The target is a Band 7 domain-containing protein from Bdelloidea.

Target sequence: MGRLNTDQIAISYNTISKKLSRDVQASGLHLNAPGFKFIIFPSVFTSMEFDDISCLNQDGVSINLDATLQFKADPKNIYEIVVQFKDFEGYKKILYATGRAAVHDTCAQ

Starting minibinder: NKEFTFKGGGLPTILKARPKKKDKKKFYKFVGKLYIRLVRKFYKVLLKVFKDKRKARRILRRAIRIAKRIVKKALS

Folding the sequences together gives this model.
Amino acid sequence: MGRLNTDQIAISYNTISKKLSRDVQASGLHLNAPGFKFIIFPSVFTSMEFDDISCLNQDGVSINLDATLQFKADPKNIYEIVVQFKDFEGYKKILYATGRAAVHDTCAQ
Amino acid sequence: NKEFTFKGGGLPTILKARPKKKDKKKFYKFVGKLYIRLVRKFYKVLLKVFKDKRKARRILRRAIRIAKRIVKKALS
């Protein structure tokens, strides 16, 4: 019914009962009942790029850099992440916004 | 042109940064501060997904301590 690549983990969602499973599924071939869908997360680090960060510190000195932020979801948190942020893209969106805020706050000092 | 990497032992977050200017001292200080803020803010997002808030706060405090130690060693 569904396949998870070696760089993937997932949590099952029953589209008929509207119930989210708490069990995290590892890679491989899964024989899911009809109506089940995987909500898939990477099991490896994902990169976020913050290119051309430009910042003027309190001393008036210009700071310019490129940054790459690498993250992954802890399997123990995936159920609650899906409840709060729906899927990996929703989680990534929140983390990206959080990273942008951290840059802004660091520049303000 | 060096790539500066901050990696937490128990954290799901790695920051890699490359300066475009030659002032490495100011760059290191900025990226160090950025890393600590990223760790703090990311774990605050994770606090919303933990059911046990007391345990989650303990994890956050440990994560911040580790991040500060990593930055201190990188700046020394």

All the structures and binding outcomes here came from computation, and none was measured.

The first variant had glutamate in place of Arg18, asparagine in place of Phe30 and alanine in place of Phe42. Arg18 had paired backbones with the target's Asp66, while Phe30 had rested on its Cys55, Ile63, Leu65, Thr106 and Cys107, and Phe42 on its Leu69, Leu95 and Thr98. Due to these substitutions, the predicted interaction was severely undermined. No reliable pose emerged, plausibly because two large hydrophobic anchors went at once.

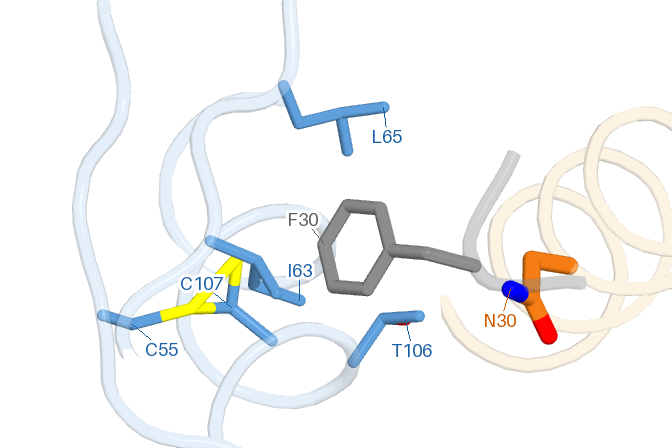
Asparagine in place of Phe30 near the target's Ile63, Leu65 and Cys107, with old side chains gray, new ones orange and target residues blue. Here and below, any dashes link polar atoms that lie close in one sampled model; only those that persist from model to model count as bonds in the text.

Next came asparagine in place of Ile14, methionine in place of Phe30 and valine in place of Leu34. Ile14 had touched the target's Phe45, and Leu34, one helical turn from Phe30, its Ala102, Val103 and Thr106. Carrying these, the binder was predicted to bind far worse than the parent. The model could not place it confidently, perhaps because all three reduced hydrophobic coverage.

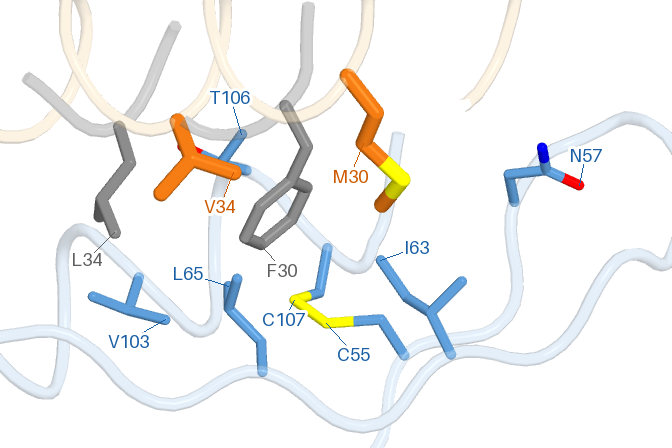
Methionine in place of Phe30 and valine in place of Leu34, by the target's Ile63, Val103 and Thr106.

Methionine in place of Leu11 changed a strand residue with no lasting target contact. Scoring suggested essentially unchanged binding, so the parent stayed. Met11 reached the target's Leu95, but the binder's Leu46 left the target's Tyr91, possibly an even trade.

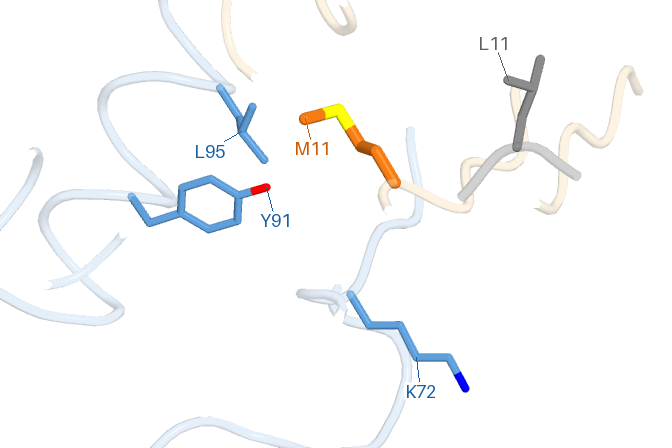
Methionine in place of Leu11 near the target's Tyr91 and Leu95, with the old binder laid onto the new pose.

Asparagine in place of Pro12 altered a residue whose backbone hydrogen-bonded to the target's Lys72. The computed verdict was neutral, and it was not kept. Asn12 preserved that bond and leaned against Lys72, while the binder's Thr13 lost the target's Leu69.

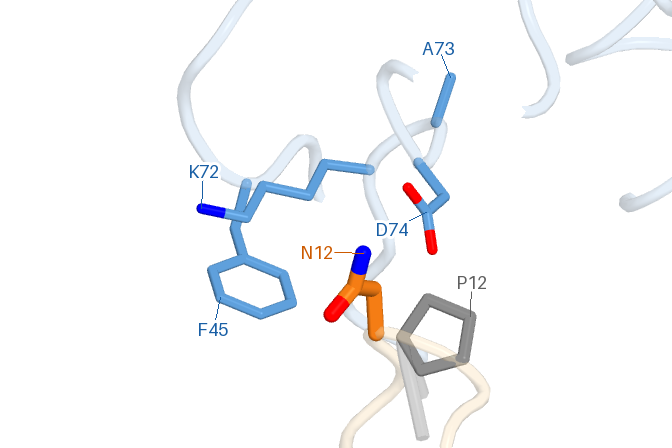
Asparagine in place of Pro12, beside the target's Phe45 and Lys72.

Another variant combined lysine in place of Leu15, leucine in place of Arg18 and glutamine in place of Leu34. Leu15 had grazed the target's Ala67 and Thr68, Arg18 had paired with its Asp66, and Leu34 had met its helix. The set was expected to lower affinity sharply. There was no dependable pose to inspect, though polar groups at 15 and 34 may have been costly to bury.

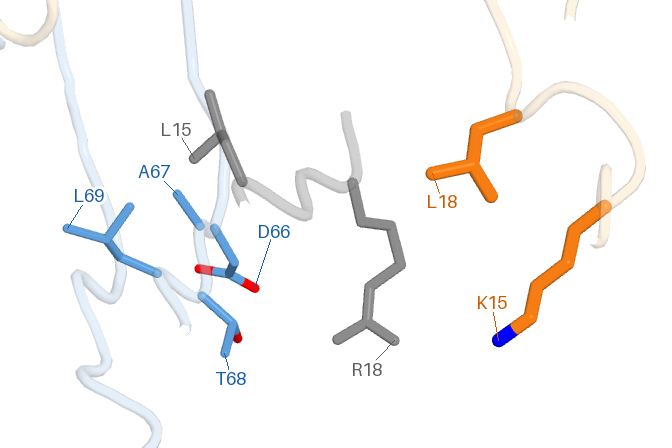
Leucine in place of Arg18 and lysine in place of Leu15 along the target's Asp66 to Leu69, laid onto the parent's pose.

Lysine in place of Ala17 and tyrosine in place of Lys21, both marginal strand contacts, came with glutamine in place of Arg37, which had lain against the target's Asp105 and Thr106 and hydrogen-bonded to its Gln109. With these, the modelled interaction was weakened. Gln37 touched only the target's Ala102, and the other two added nothing. The pose shifted and binder residues 12 to 14 lost contacts, which may explain the decline.

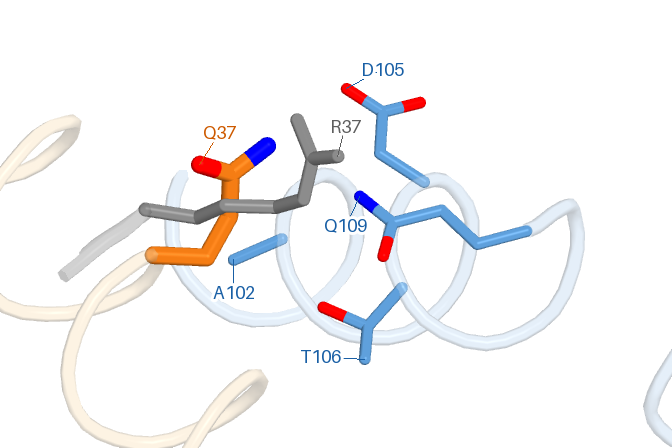
Glutamine in place of Arg37, near the target's Ala102, Asp105 and Gln109.

Asparagine in place of Pro12 returned, with glycine in place of Lys22 and alanine in place of Val49. Pro12 had bonded to the target's Lys72, loop residue Lys22 had no stable partner, and Val49 had touched the target's Asn77, Glu80, Ile81 and Gln84. This binder was predicted to bind far better and became the parent. Its strand slid two residues along the target's, so that Asn12 paired with the target's Gln70 and Ile14 with its Thr68. Gly22 brushed the target's Gly60 and Val61, and Ala49 retained its Ile81. The new register probably fitted better, but since Asn12 alone had been neutral, no single substitution could be credited.

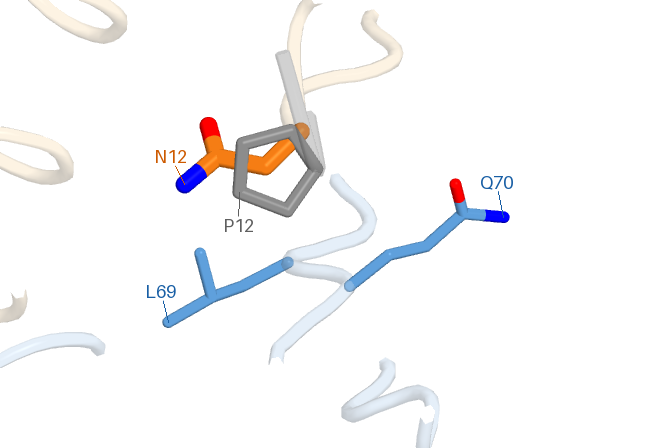
Asparagine in place of Pro12 by the target's Leu69 and Gln70, with the old binder laid onto the new pose.

Then came arginine in place of Lys26, methionine in place of Phe30 and lysine in place of Leu38. These helix residues had contacted, respectively, the target's Val61, the patch around its Ile63, and its Val103. Scoring suggested much poorer binding. No trustworthy pose formed; losing the ring and putting a charge beside that valine were both plausible causes.

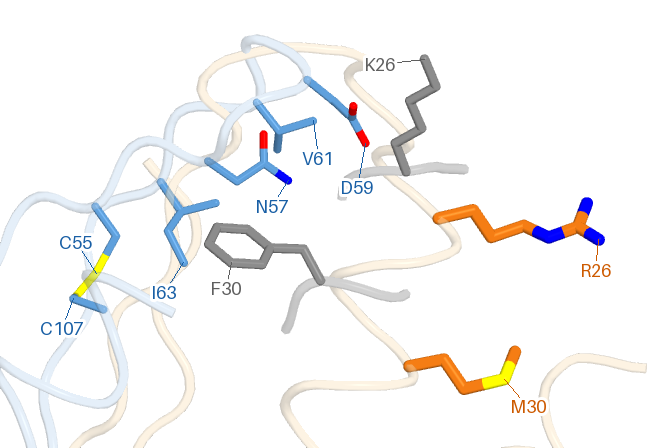
Methionine in place of Phe30 and arginine in place of Lys26 near the target's Val61 and Ile63, laid onto the parent's pose.

The next had methionine in place of Leu34, glutamate in place of Arg37 and valine in place of Leu46. Leu34 had touched the target's Thr106, Arg37 its Thr106 and Gln109, and Leu46 its Leu69, Phe71 and Leu95. The computed verdict was a gain, making this the parent. Met34 spanned the target's Leu65, Val103 and Thr106, and Phe30 gained its Thr106 and Cys107, while Glu37 and Val46 hardly made contact. Flexible methionine may have filled the groove better, or the shorter side chains may have let the helix settle.

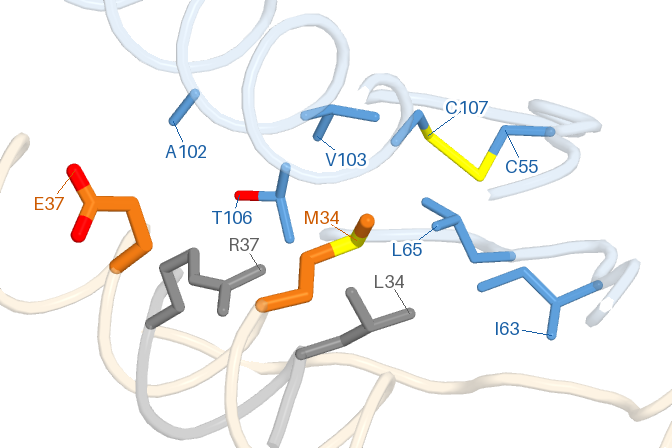
Methionine in place of Leu34 and glutamate in place of Arg37, by the target's Leu65, Val103 and Thr106.

Leucine in place of Met34, arginine in place of Glu37 and valine in place of Ala49 restored three starting residues. Met34 had bridged the target's strand and helix, Glu37 had skimmed that helix, and Ala49 had met the target's Asn77, Glu80 and Ile81. The reversions were expected to lower affinity. Leu34 and Arg37 reached only the target's Thr106, and Val49 lost its Glu80, suggesting a looser fit.

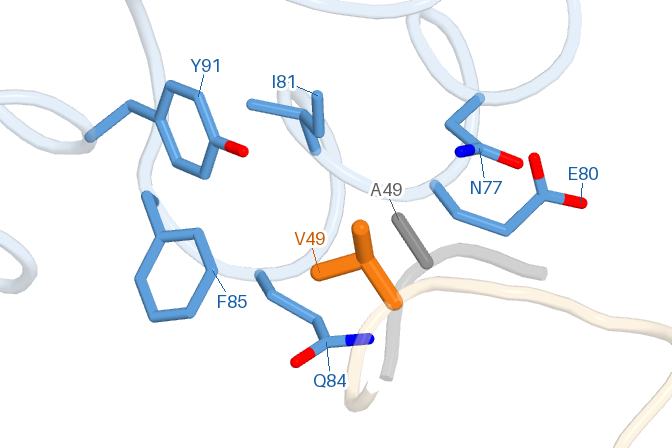
Valine in place of Ala49, near the target's Asn77, Glu80 and Ile81.

Proline in place of Lys16 came with phenylalanine in place of Pro19 and tryptophan in place of Phe42. Lys16 had paired with the target's Asp66, Pro19 had grazed its Ser62 and Ile63, and Phe42 had sat among its Phe50, Leu69, Leu95 and Gly99. Together they badly undermined the predicted interaction. Trp42 still packed and Phe19 found no partner, but the pose moved and the Asp66 pairing vanished. Proline has no backbone NH to donate, so it likely disrupted the shared sheet.

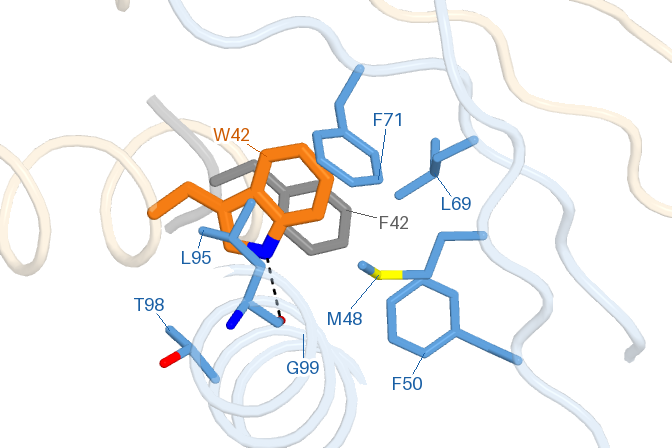
Tryptophan in place of Phe42, among the target's Phe50, Leu69, Phe71 and Leu95.

Lysine in place of Arg18, isoleucine in place of Val45 and lysine in place of Ala74 followed. Arg18 had hydrogen-bonded to the target's Asn64 and formed a salt bridge with its Asp66, Val45 had touched its Ile94, Leu95 and Thr98, and Ala74 had no steady contact. This binder was predicted to bind far worse than the parent. Ile45 kept the same partners and Lys74 found none, while Lys18 held only the backbone bond. Arginine's broad guanidinium group may have been needed to engage both neighbors.

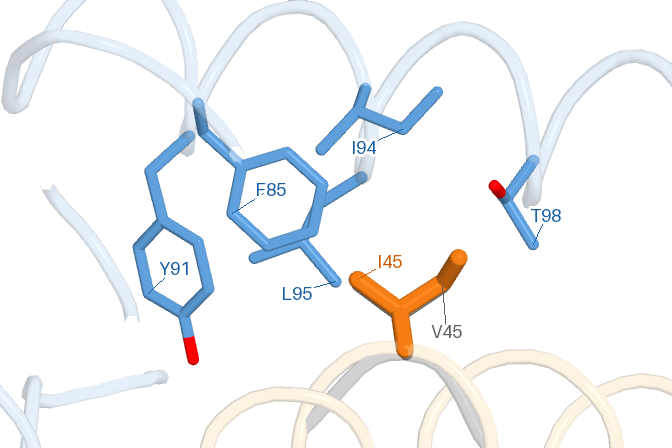
Isoleucine in place of Val45, against the target's Ile94, Leu95 and Thr98.

Glutamine in place of Phe30 was tried alone. The ring had covered the target's Cys55, Asn57, Val61, Ile63, Thr106 and Cys107. Scoring suggested poorer binding. Gln30 hydrogen-bonded to the target's Asn57 and the backbone of its Thr106, but left Val61 and both cysteines. Those bonds apparently could not repay the lost nonpolar packing.

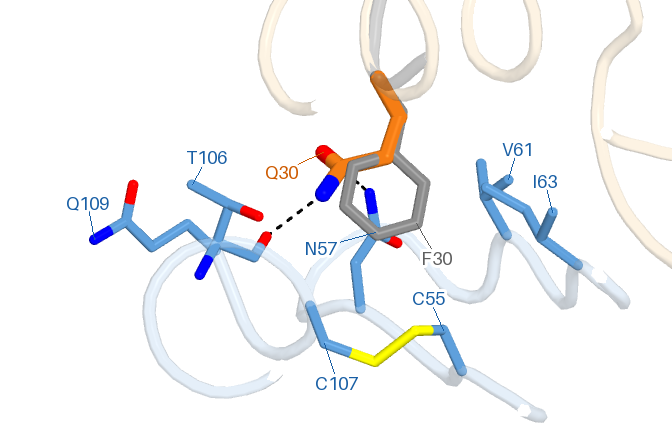
Glutamine in place of Phe30, near the target's Asn57, Ile63 and Thr106.

Another variant had arginine in place of Lys16, lysine in place of Met34 and arginine in place of Phe50. Lys16 had paired with the target's Asp66, Met34 had filled the groove by its Leu65 and Val103, and Phe50 had touched its Asn77. The computed verdict was a large loss. Arg16 kept the pairing and Arg50 formed a salt bridge with the target's Asp74. Lys34 bonded to the backbone of the target's Thr106 but left Leu65 and Val103, so a charge probably suited that groove poorly.

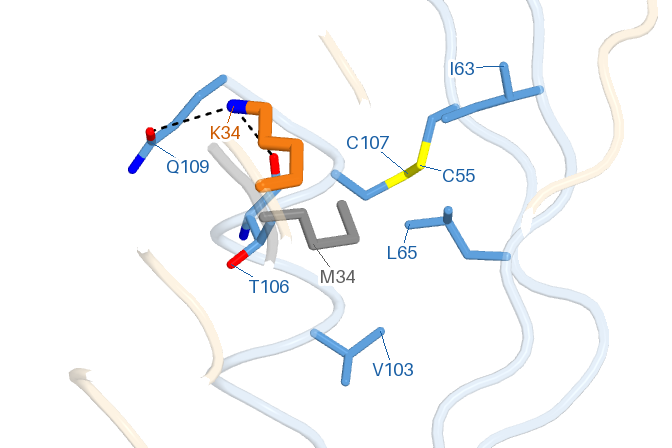
Lysine in place of Met34, near the target's Leu65, Val103 and Thr106.

Proline in place of Gly10, whose backbone had bonded to the target's Lys72, joined leucine in place of Met34 and arginine in place of Glu37, both facing the target's Thr106. The combination was expected to lower affinity greatly. Pro10 lost the bond, Leu34 missed the target's Leu65 and Val103, and Arg37 touched Thr106. The drop exceeded that of the earlier reversions, hinting that proline did additional harm.

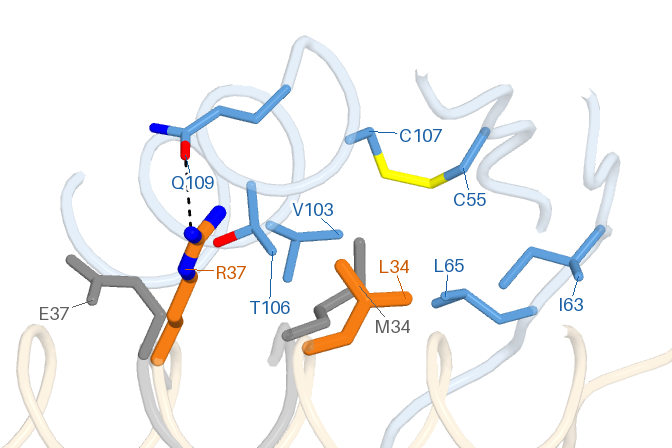
Leucine in place of Met34 and arginine in place of Glu37, by the target's Thr106 and Cys107.

Next were isoleucine in place of Lys20, methionine in place of Phe30 and arginine in place of Val45. Lys20 had hydrogen-bonded to the target's Ser54, Phe30 had covered its cysteine patch, and Val45 had rested by its Leu95. Due to these, the modelled interaction was weakened. Arg45 kept its packing and bonded to the target's Thr98, but Ile20 lost Ser54, and Met30 lost the target's Cys55, Thr106 and Cys107. Either loss could have contributed.

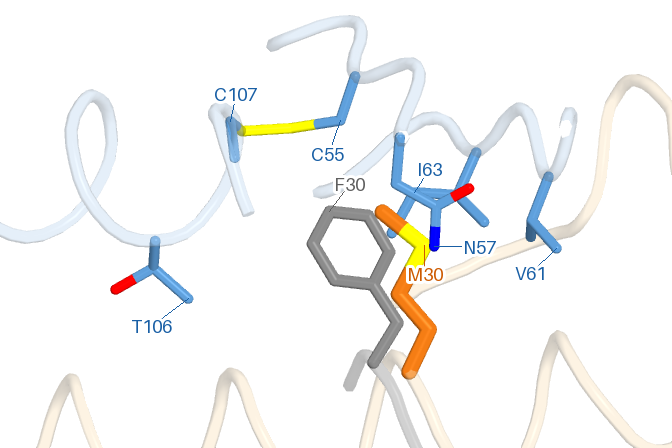
Methionine in place of Phe30, near the target's Cys55, Val61 and Ile63.

Valine in place of Thr13 changed a strand residue that only brushed the target's Thr68 and Leu69. Carrying it, the binder was predicted to bind better, and it became the parent. The contacts stayed the same and offered no explanation, though a methyl in place of the hydroxyl may have suited the nearby leucine.

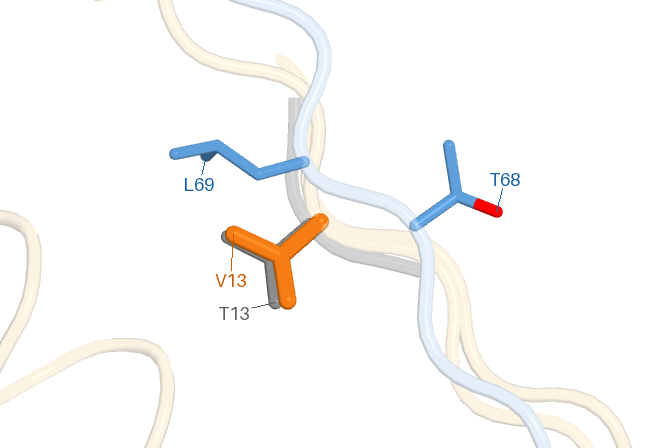
Valine in place of Thr13, beside the target's Thr68 and Leu69.

Alanine in place of Phe30 removed the ring lying between the target's Ile63 and Cys107. Scoring suggested much poorer binding. Ala30 scarcely reached the target's Asn57, and Met34 moved toward its Cys55 and Ile63 at the expense of Val103. The vacated space was probably too large for a neighbor to fill.

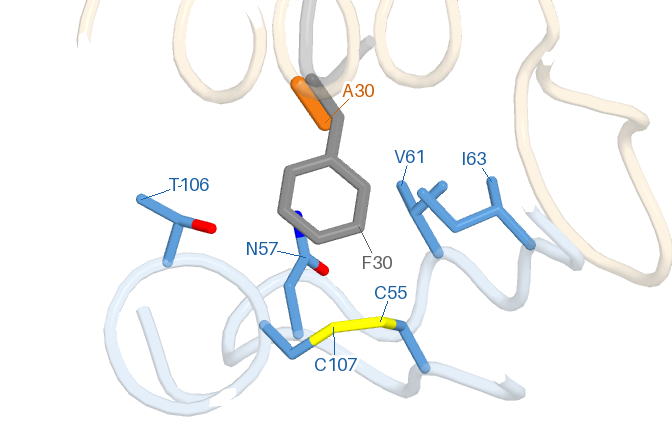
Alanine in place of Phe30, near the target's Asn57, Ile63 and Cys107.

The best design overall carried Asn12, Val13, Gly22, Met34, Glu37, Val46 and Ala49, and was predicted to bind far better than the start, with a confidently modelled interface.

Final sequence: NKEFTFKGGGLNVILKARPKKGDKKKFYKFVGKMYIELVRKFYKVVLKAFKDKRKARRILRRAIRIAKRIVKKALS

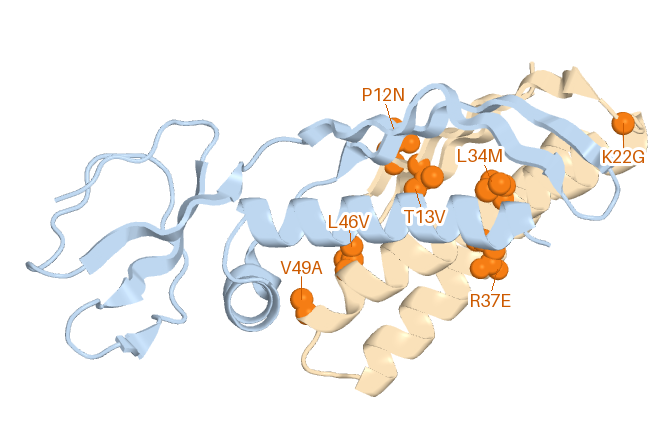
The final complex, target pale blue and binder pale orange, with side chains that differ from the start as orange spheres.

The predictions favored a binder strand, residues 10 to 21, paired with the target's edge from Lys72 to Ser62, beside a helix covering its hydrophobic surface. The best-supported side chains were phenylalanine at binder position 30, where glutamine and alanine each lowered predicted binding alone, and valine over threonine at 13. Evidence from combined substitutions favored methionine at 34 against the target's Leu65 and Val103, arginine at 18 for its Asn64 and Asp66, and a small residue at 49. The best design also kept Phe42 and Val45 around the target's Leu95. The predictions argued against shrinking Phe30, placing polar or charged groups at 30, 34 or 38, and putting proline at backbone-pairing positions 10 and 16.